# Fitting an antibody to a charged helical face of a MerR-type domain

How does an antibody grip a surface where positive charges, negative charges, small hydroxyl groups and tyrosine rings all lie close together? Burying a polar group costs it its water, so the binder must offer partners in return while still covering the rings. This is the problem posed by a largely helical site on an HTH merR-type domain-containing protein from a Lachnospiraceae bacterium.

The target sequence is: MESEYVSIGELVRITNCRYSTLKYYTEEGLLDFEQEEENLTRRFPRERAVGQVNEIQKLKKEGHNIAEIKDILR

The starting antibody Fv is: VH: EVKLVESGGDLVKPGGSLKLSCAASGFTFSDSVMSWVRQTPDKRLEWVATINSDGSSTYYPDSVKGRFTISRDNAKNTLYLQMSSLKSEDTAMYYCARLESEDFPSIDYWGQGTTVTVSS VL: DIELTQSPSSLTVTAGEKVTMSCKSSQSLVDDDTGLSKLTWYQQKPGQPPKLLIYWASRRQSGVPDRFTGSGSGRDFTLTISSVQAEDLAVYYCQNALTTPITFGAGTKLELK

Every structure and every effect on binding described here comes from computation, not experiment. Residues are numbered sequentially along each chain, not by an antibody scheme. Binder residues are marked VH or VL, and unmarked residues belong to the target. Each round makes substitutions in the parent, the best design so far.

## CDR-H3 and the rim of the site

Is the variant with VH S101L and VH D103Y predicted to bind worse than the parent? Yes, far worse. In the parent, these CDR-H3 residues meet the start of a target helix. VH S101 rests against Y19, while VH D103 forms a salt bridge with R18 and hydrogen-bonds to the side chain and backbone of S20. The variant yields no reliable pose. Bulky, uncharged replacements probably suit this polar spot poorly, though the round cannot divide the blame between them. The starting design remains the parent.

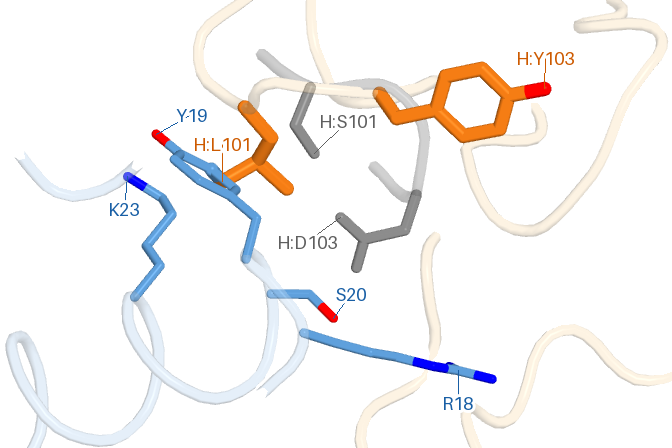
VH S101L and D103Y near target R18, Y19, S20 and K23, with old side chains in gray, new ones in orange and target residues in blue. In every panel, a dashed line is a polar contact in that particular model; the text counts only contacts that most of the models share.

With VH E100D and VL T34Y, does predicted binding drop? No, it holds about steady. The shorter acid at VH 100 in CDR-H3 keeps the salt bridge to K23 and still lies against Y19. In CDR-L1, VL T34 touches T21 and Y24, whereas the tyrosine lies against Y24, Y25 and K60 and hydrogen-bonds to Y25.

Elsewhere, VH picks up contacts with N39 and T41, but VH D103 loses its bridge to R18 and VL D33 fits less closely against T21. Gains and losses may cancel, and the parent is unchanged.

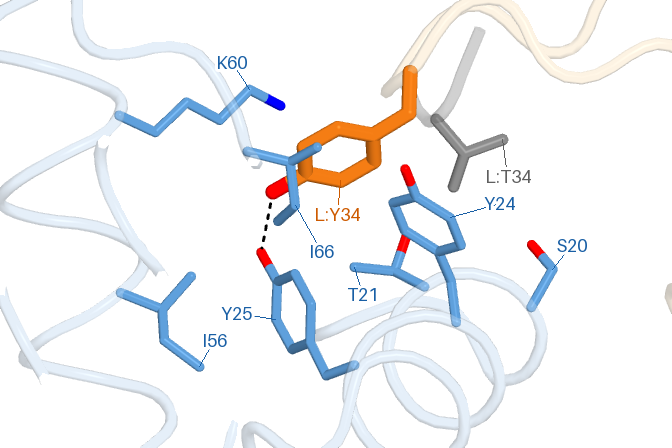
VL T34Y with target residues including T21, Y24, Y25 and K60.

Should VL T100E go into affinity maturation? It is optional, as modelled binding seems unaffected. Neither threonine nor glutamate at this CDR-L3 position makes a lasting contact with the target, so the added charge apparently has nothing to act on. It is not carried forward.

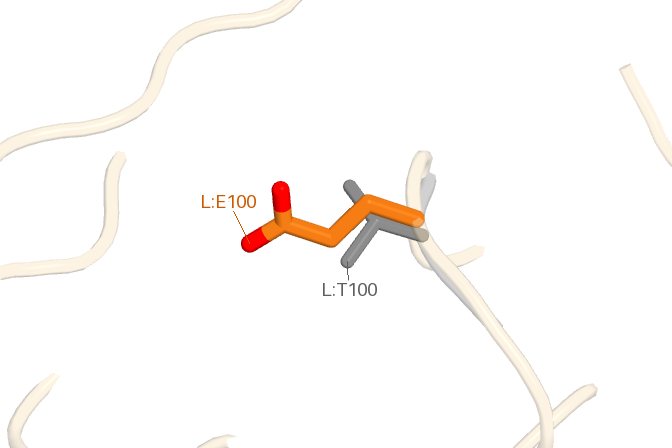
VL T100E, with no target residue close enough to be drawn.

Would the VL P101T variant be expected to bind worse than the parent? No, about the same. This neighbouring CDR-L3 position is also out of contact before and after. The bridge from VH D103 to R18 disappears again without an evident penalty, which suggests it is dispensable. The parent stays.

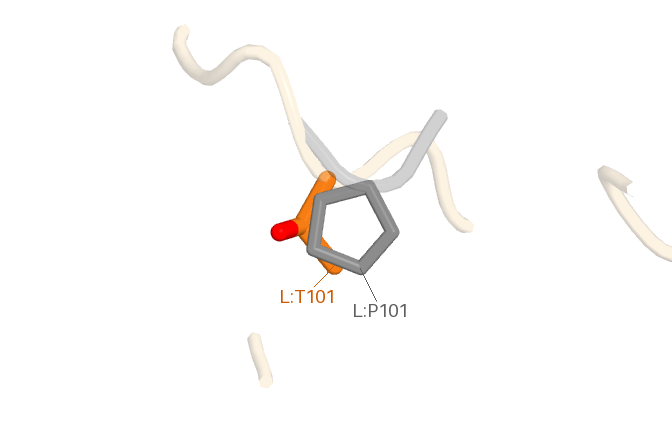
VL P101T, with no target residue near enough to show.

## The loops around R18

Which way does VL D33Y move predicted binding? Downward. In the parent, this CDR-L1 aspartate forms salt bridges with R18 and K60, hydrogen-bonds to T21 and reaches K60 through its backbone as well. The variant cannot be placed on the target with confidence. A large neutral ring is probably a poor substitute for a compact acid between positive charges, and it is rejected.

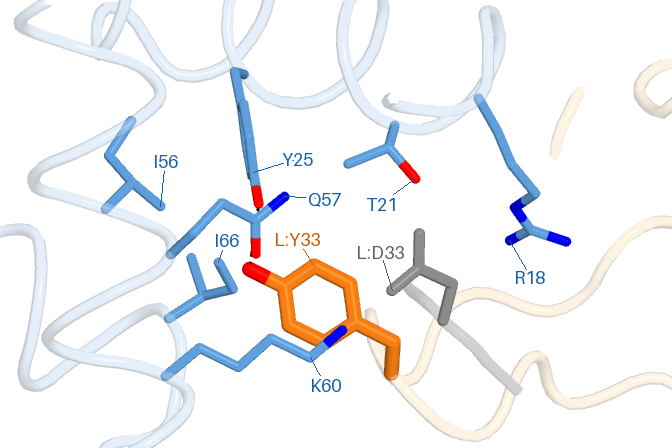
VL D33Y with target residues including R18, T21 and K60.

How does VH D103L rank against the parent in predicted binding? Far below it. Leucine is not much larger than aspartate, but its side chain can neither pair with R18 nor hydrogen-bond to S20, and no dependable pose emerges. This substitution isolates the position. Since other variants lose the R18 bridge at no apparent cost, the hydrogen bonds to S20 are likely the more important part. The aspartate stays.

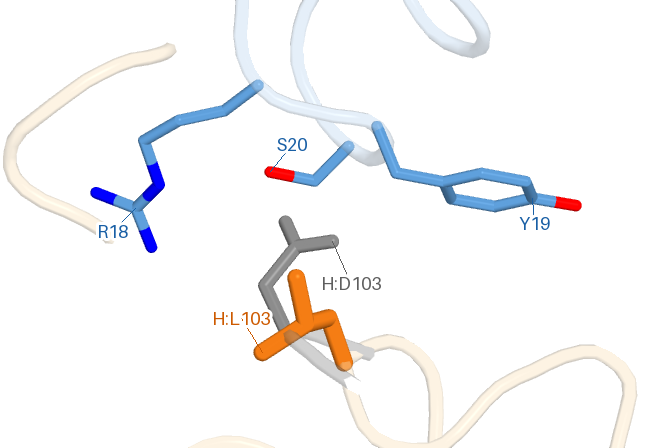
VH D103L beside target R18, Y19 and S20.

Is the variant with VH D108E and VL P101T predicted to bind worse than the parent? No, it is better. Neither VH 108 in CDR-H3 nor VL 101 holds a steady contact with the target, before or after. R18 changes partners, however, leaving VH D103 for VL D32.

VL P101T made little difference alone, which points to VH D108E or to the combination. An effect on loop shape is possible, but the contacts do not explain the gain. Both substitutions enter the new parent.

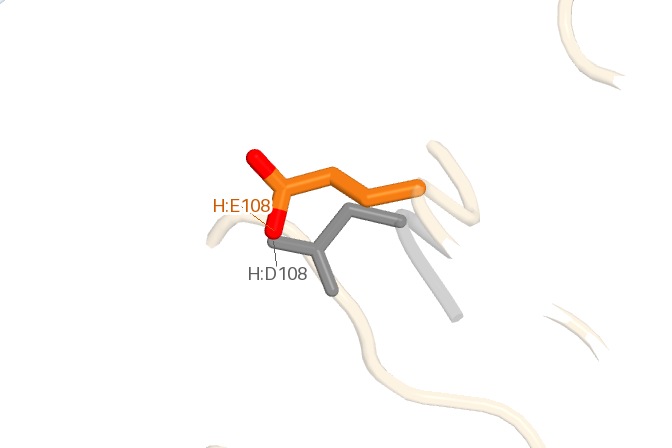
VH D108E, with no target residue within drawing range.

Does modelled binding drop with VH S101E and VH D103K? Yes, steeply. The parent has VH S101 against Y19 and VH D103 hydrogen-bonded to S20, while the variant has no trustworthy pose. Lysine cannot accept those hydrogen bonds and would bring a positive charge close to R18. The glutamate may contribute too, but losing the aspartate is common to the tyrosine, leucine and lysine variants. Neither substitution is kept.

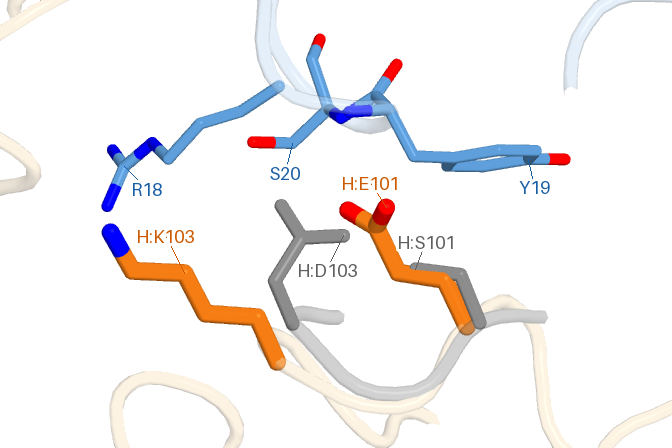
VH S101E and D103K laid onto the parent's pose, with target R18, Y19 and S20.

Do VH G26H and VL D32N belong in affinity maturation? They are optional, with predicted binding about unchanged. VH 26 in CDR-H1 has no stable contact as either residue. Neutralizing VL D32 in CDR-L1 removes its salt bridge to R18, but VH D103 resumes its own. The acids around this arginine seem able to cover for one another. The parent is retained.

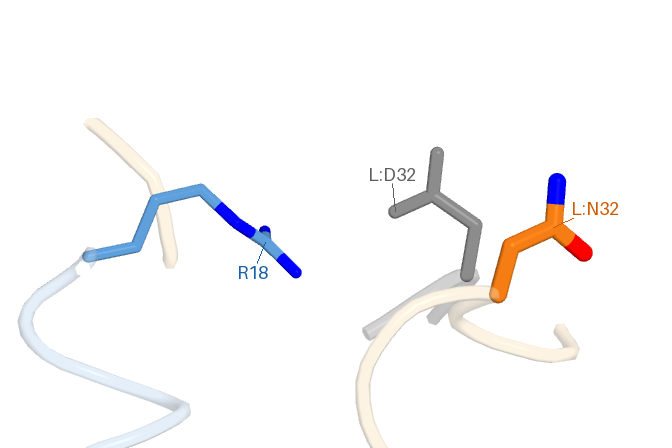
VL D32N and target R18.

## The aromatic residues facing K23, Y24 and E27

Should the variant with VL D31P and VL Y55G be expected to bind worse than the parent? Yes, worse. VL D31 in CDR-L1 forms a salt bridge with R18, which proline only grazes. VL Y55, a framework residue, lies against K23 and E27 and hydrogen-bonds to E27, and glycine keeps none of this.

VH E100 also leaves Y19, and new contacts with S20 and K23 evidently do not compensate. Either substitution could account for the decline, and both are discarded.

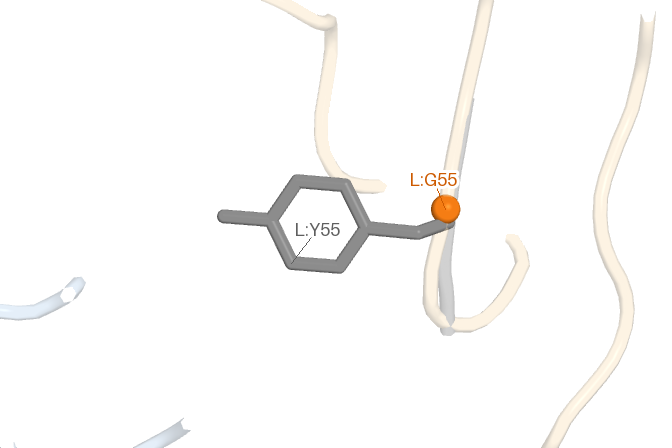
VL Y55G with the parent laid onto the new pose and no target residue close enough to be drawn.

In which direction do VH Y109F and VL W56H shift predicted binding? Sharply downward. VH Y109 in CDR-H3 has no steady target contact in the parent, whereas VL W56 in CDR-L2 spreads across K23, Y24 and E27. The variant settles into no credible pose. The smaller, more polar histidine is the likelier cause, since it offers less surface to the tyrosine ring and the long charged side chains, but it is not tested alone. The parent stands.

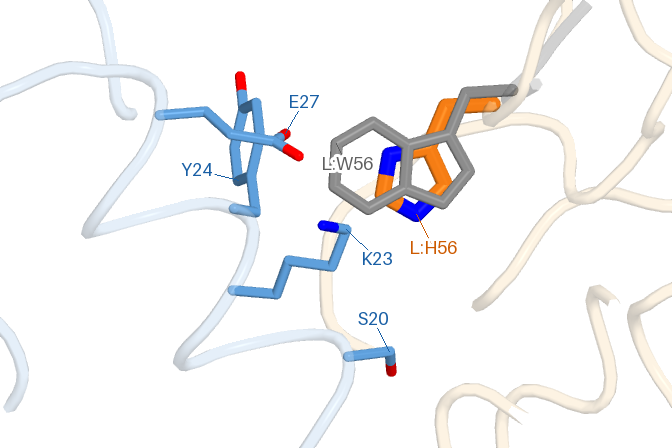
VL W56H facing target S20, K23, Y24 and E27.

Where does the variant with VH T28Y and VL W56Y rank in predicted binding? Below the parent. VH 28 in CDR-H1 goes from no steady contact to merely brushing L40. Tyrosine at VL 56 still meets Y24 but gives up K23 and E27. The pose shifts, and VH E100 leaves Y19 and comes near the like charge of E27.

Both replacements for VL W56 suggest that a single ring is too small here, although each comes with a second substitution. Neither change from this round is adopted.

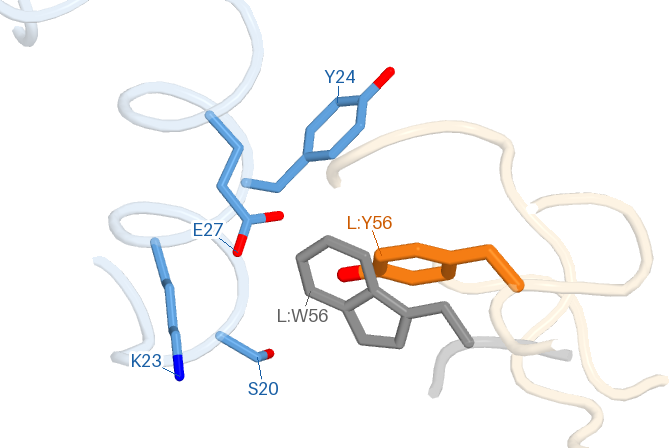
VL W56Y alongside target S20, K23, Y24 and E27.

## The surface around S20 and T21

Is VH F104D predicted to bind worse than the parent? No, it is better. In the parent, this CDR-H3 phenylalanine leans on K23, while the aspartate makes only glancing contact with S20 and K23. R18 returns from VL D32 to VH D103, and VL R59 in CDR-L2 settles against Y24.

A small acid may suit the positive surroundings better than a bulky ring, or may let its neighbours seat more closely. It forms no salt bridge of its own, so the reason is uncertain. This variant becomes the parent.

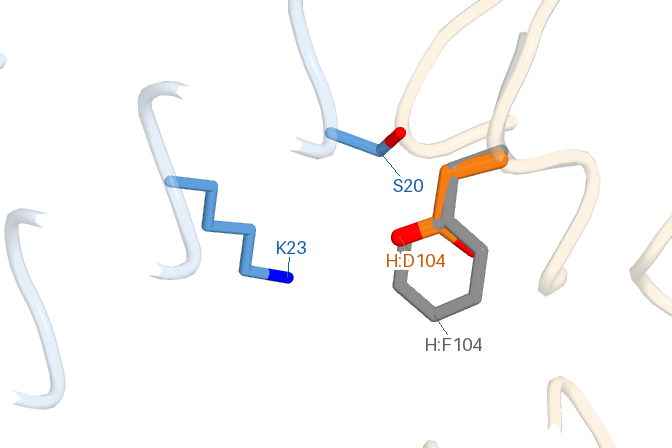
VH F104D near target S20 and K23.

With VH P105Y and VL K38F, does computed binding drop? No, it climbs. VH 105 in CDR-H3 has no lasting target contact in either form. VL K38 in CDR-L1 hydrogen-bonds to S20 but holds a positive charge near R18, and phenylalanine removes that charge while resting against S20. VH D103 adds a hydrogen bond to the backbone of Y19, and VH E100 loses Y19 and its close fit with K23, though it keeps the salt bridge.

Relief of repulsion is a plausible explanation, but replacing the proline could also reshape CDR-H3, so neither substitution gets sole credit. Both pass into the new parent.

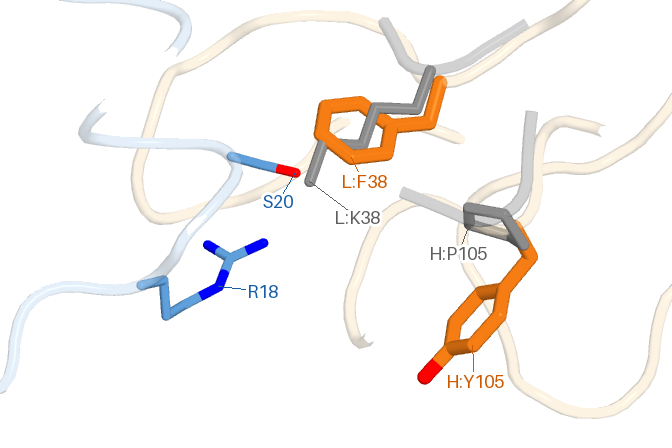
VL K38F and VH P105Y with target R18 and S20.

Should VL D33G and VL L36S go into affinity maturation? No, they seem to undermine modelled binding. Glycine at VL 33 keeps the backbone hydrogen bond to K60 but loses the salt bridges to R18 and K60 and the hold on T21. Also in CDR-L1, VL L36 covers Y24, which serine scarcely reaches.

Despite some added contact from VL Y55 and VL W56, VH D103 loses R18, VL T34 loses T21 and VL W56 loses E27. The result agrees with a need for the acid at VL 33, though losing the leucine may matter too. The parent stays.

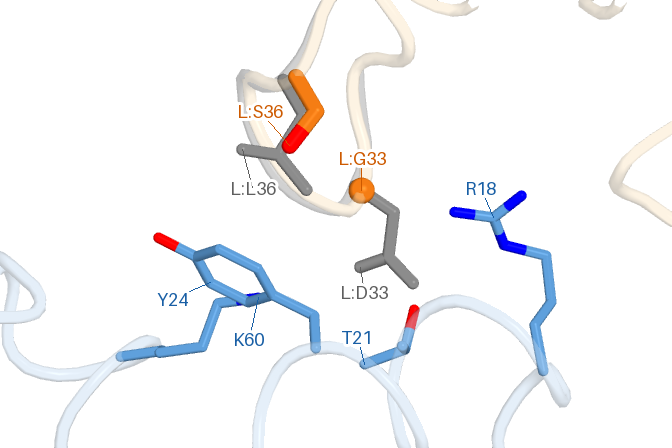
VL D33G and L36S with target R18, T21, Y24 and K60.

## The whole interface

The best design overall comes from the round that adds VH P105Y and VL K38F, and it also carries VH F104D, VH D108E and VL P101T. It has a confidently modelled interface and is predicted to bind far better than the starting design.

Its sequence is: VH: EVKLVESGGDLVKPGGSLKLSCAASGFTFSDSVMSWVRQTPDKRLEWVATINSDGSSTYYPDSVKGRFTISRDNAKNTLYLQMSSLKSEDTAMYYCARLESEDDYSIEYWGQGTTVTVSS VL: DIELTQSPSSLTVTAGEKVTMSCKSSQSLVDDDTGLSFLTWYQQKPGQPPKLLIYWASRRQSGVPDRFTGSGSGRDFTLTISSVQAEDLAVYYCQNALTTTITFGAGTKLELK

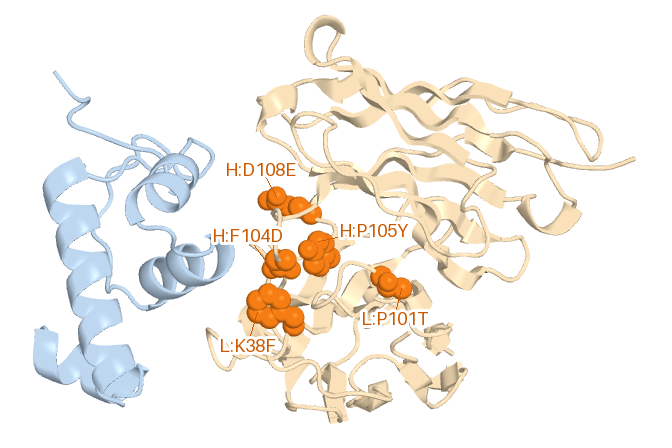
The final complex, with the target in pale blue, the binder in pale orange and side chains that differ from the start as orange spheres.

What does this target want from a binder? The predictions favor compact acids facing its positive and polar patch. The clearest cases are VH D103, at R18, S20 and the Y19 backbone, and VL D33, among R18, T21 and K60. VL D31 adds to the pairing with R18, and an acid at VH 100 meets K23.

Along the helix, they favor a broad tryptophan at VL 56 across K23, Y24 and E27. It is supported by VL Y55 at E27, VL L36 at Y24 and the positive VL R59 opposite E27 and E28. Near S20, the favored design has a small acid at VH 104 and a neutral ring at VL 38.

The predictions argue against replacing the aspartate at VH 103 or VL 33, and, less directly, against positive charge near R18 or smaller side chains along the helix. Positions out of contact mostly seem tolerant, though some may help indirectly.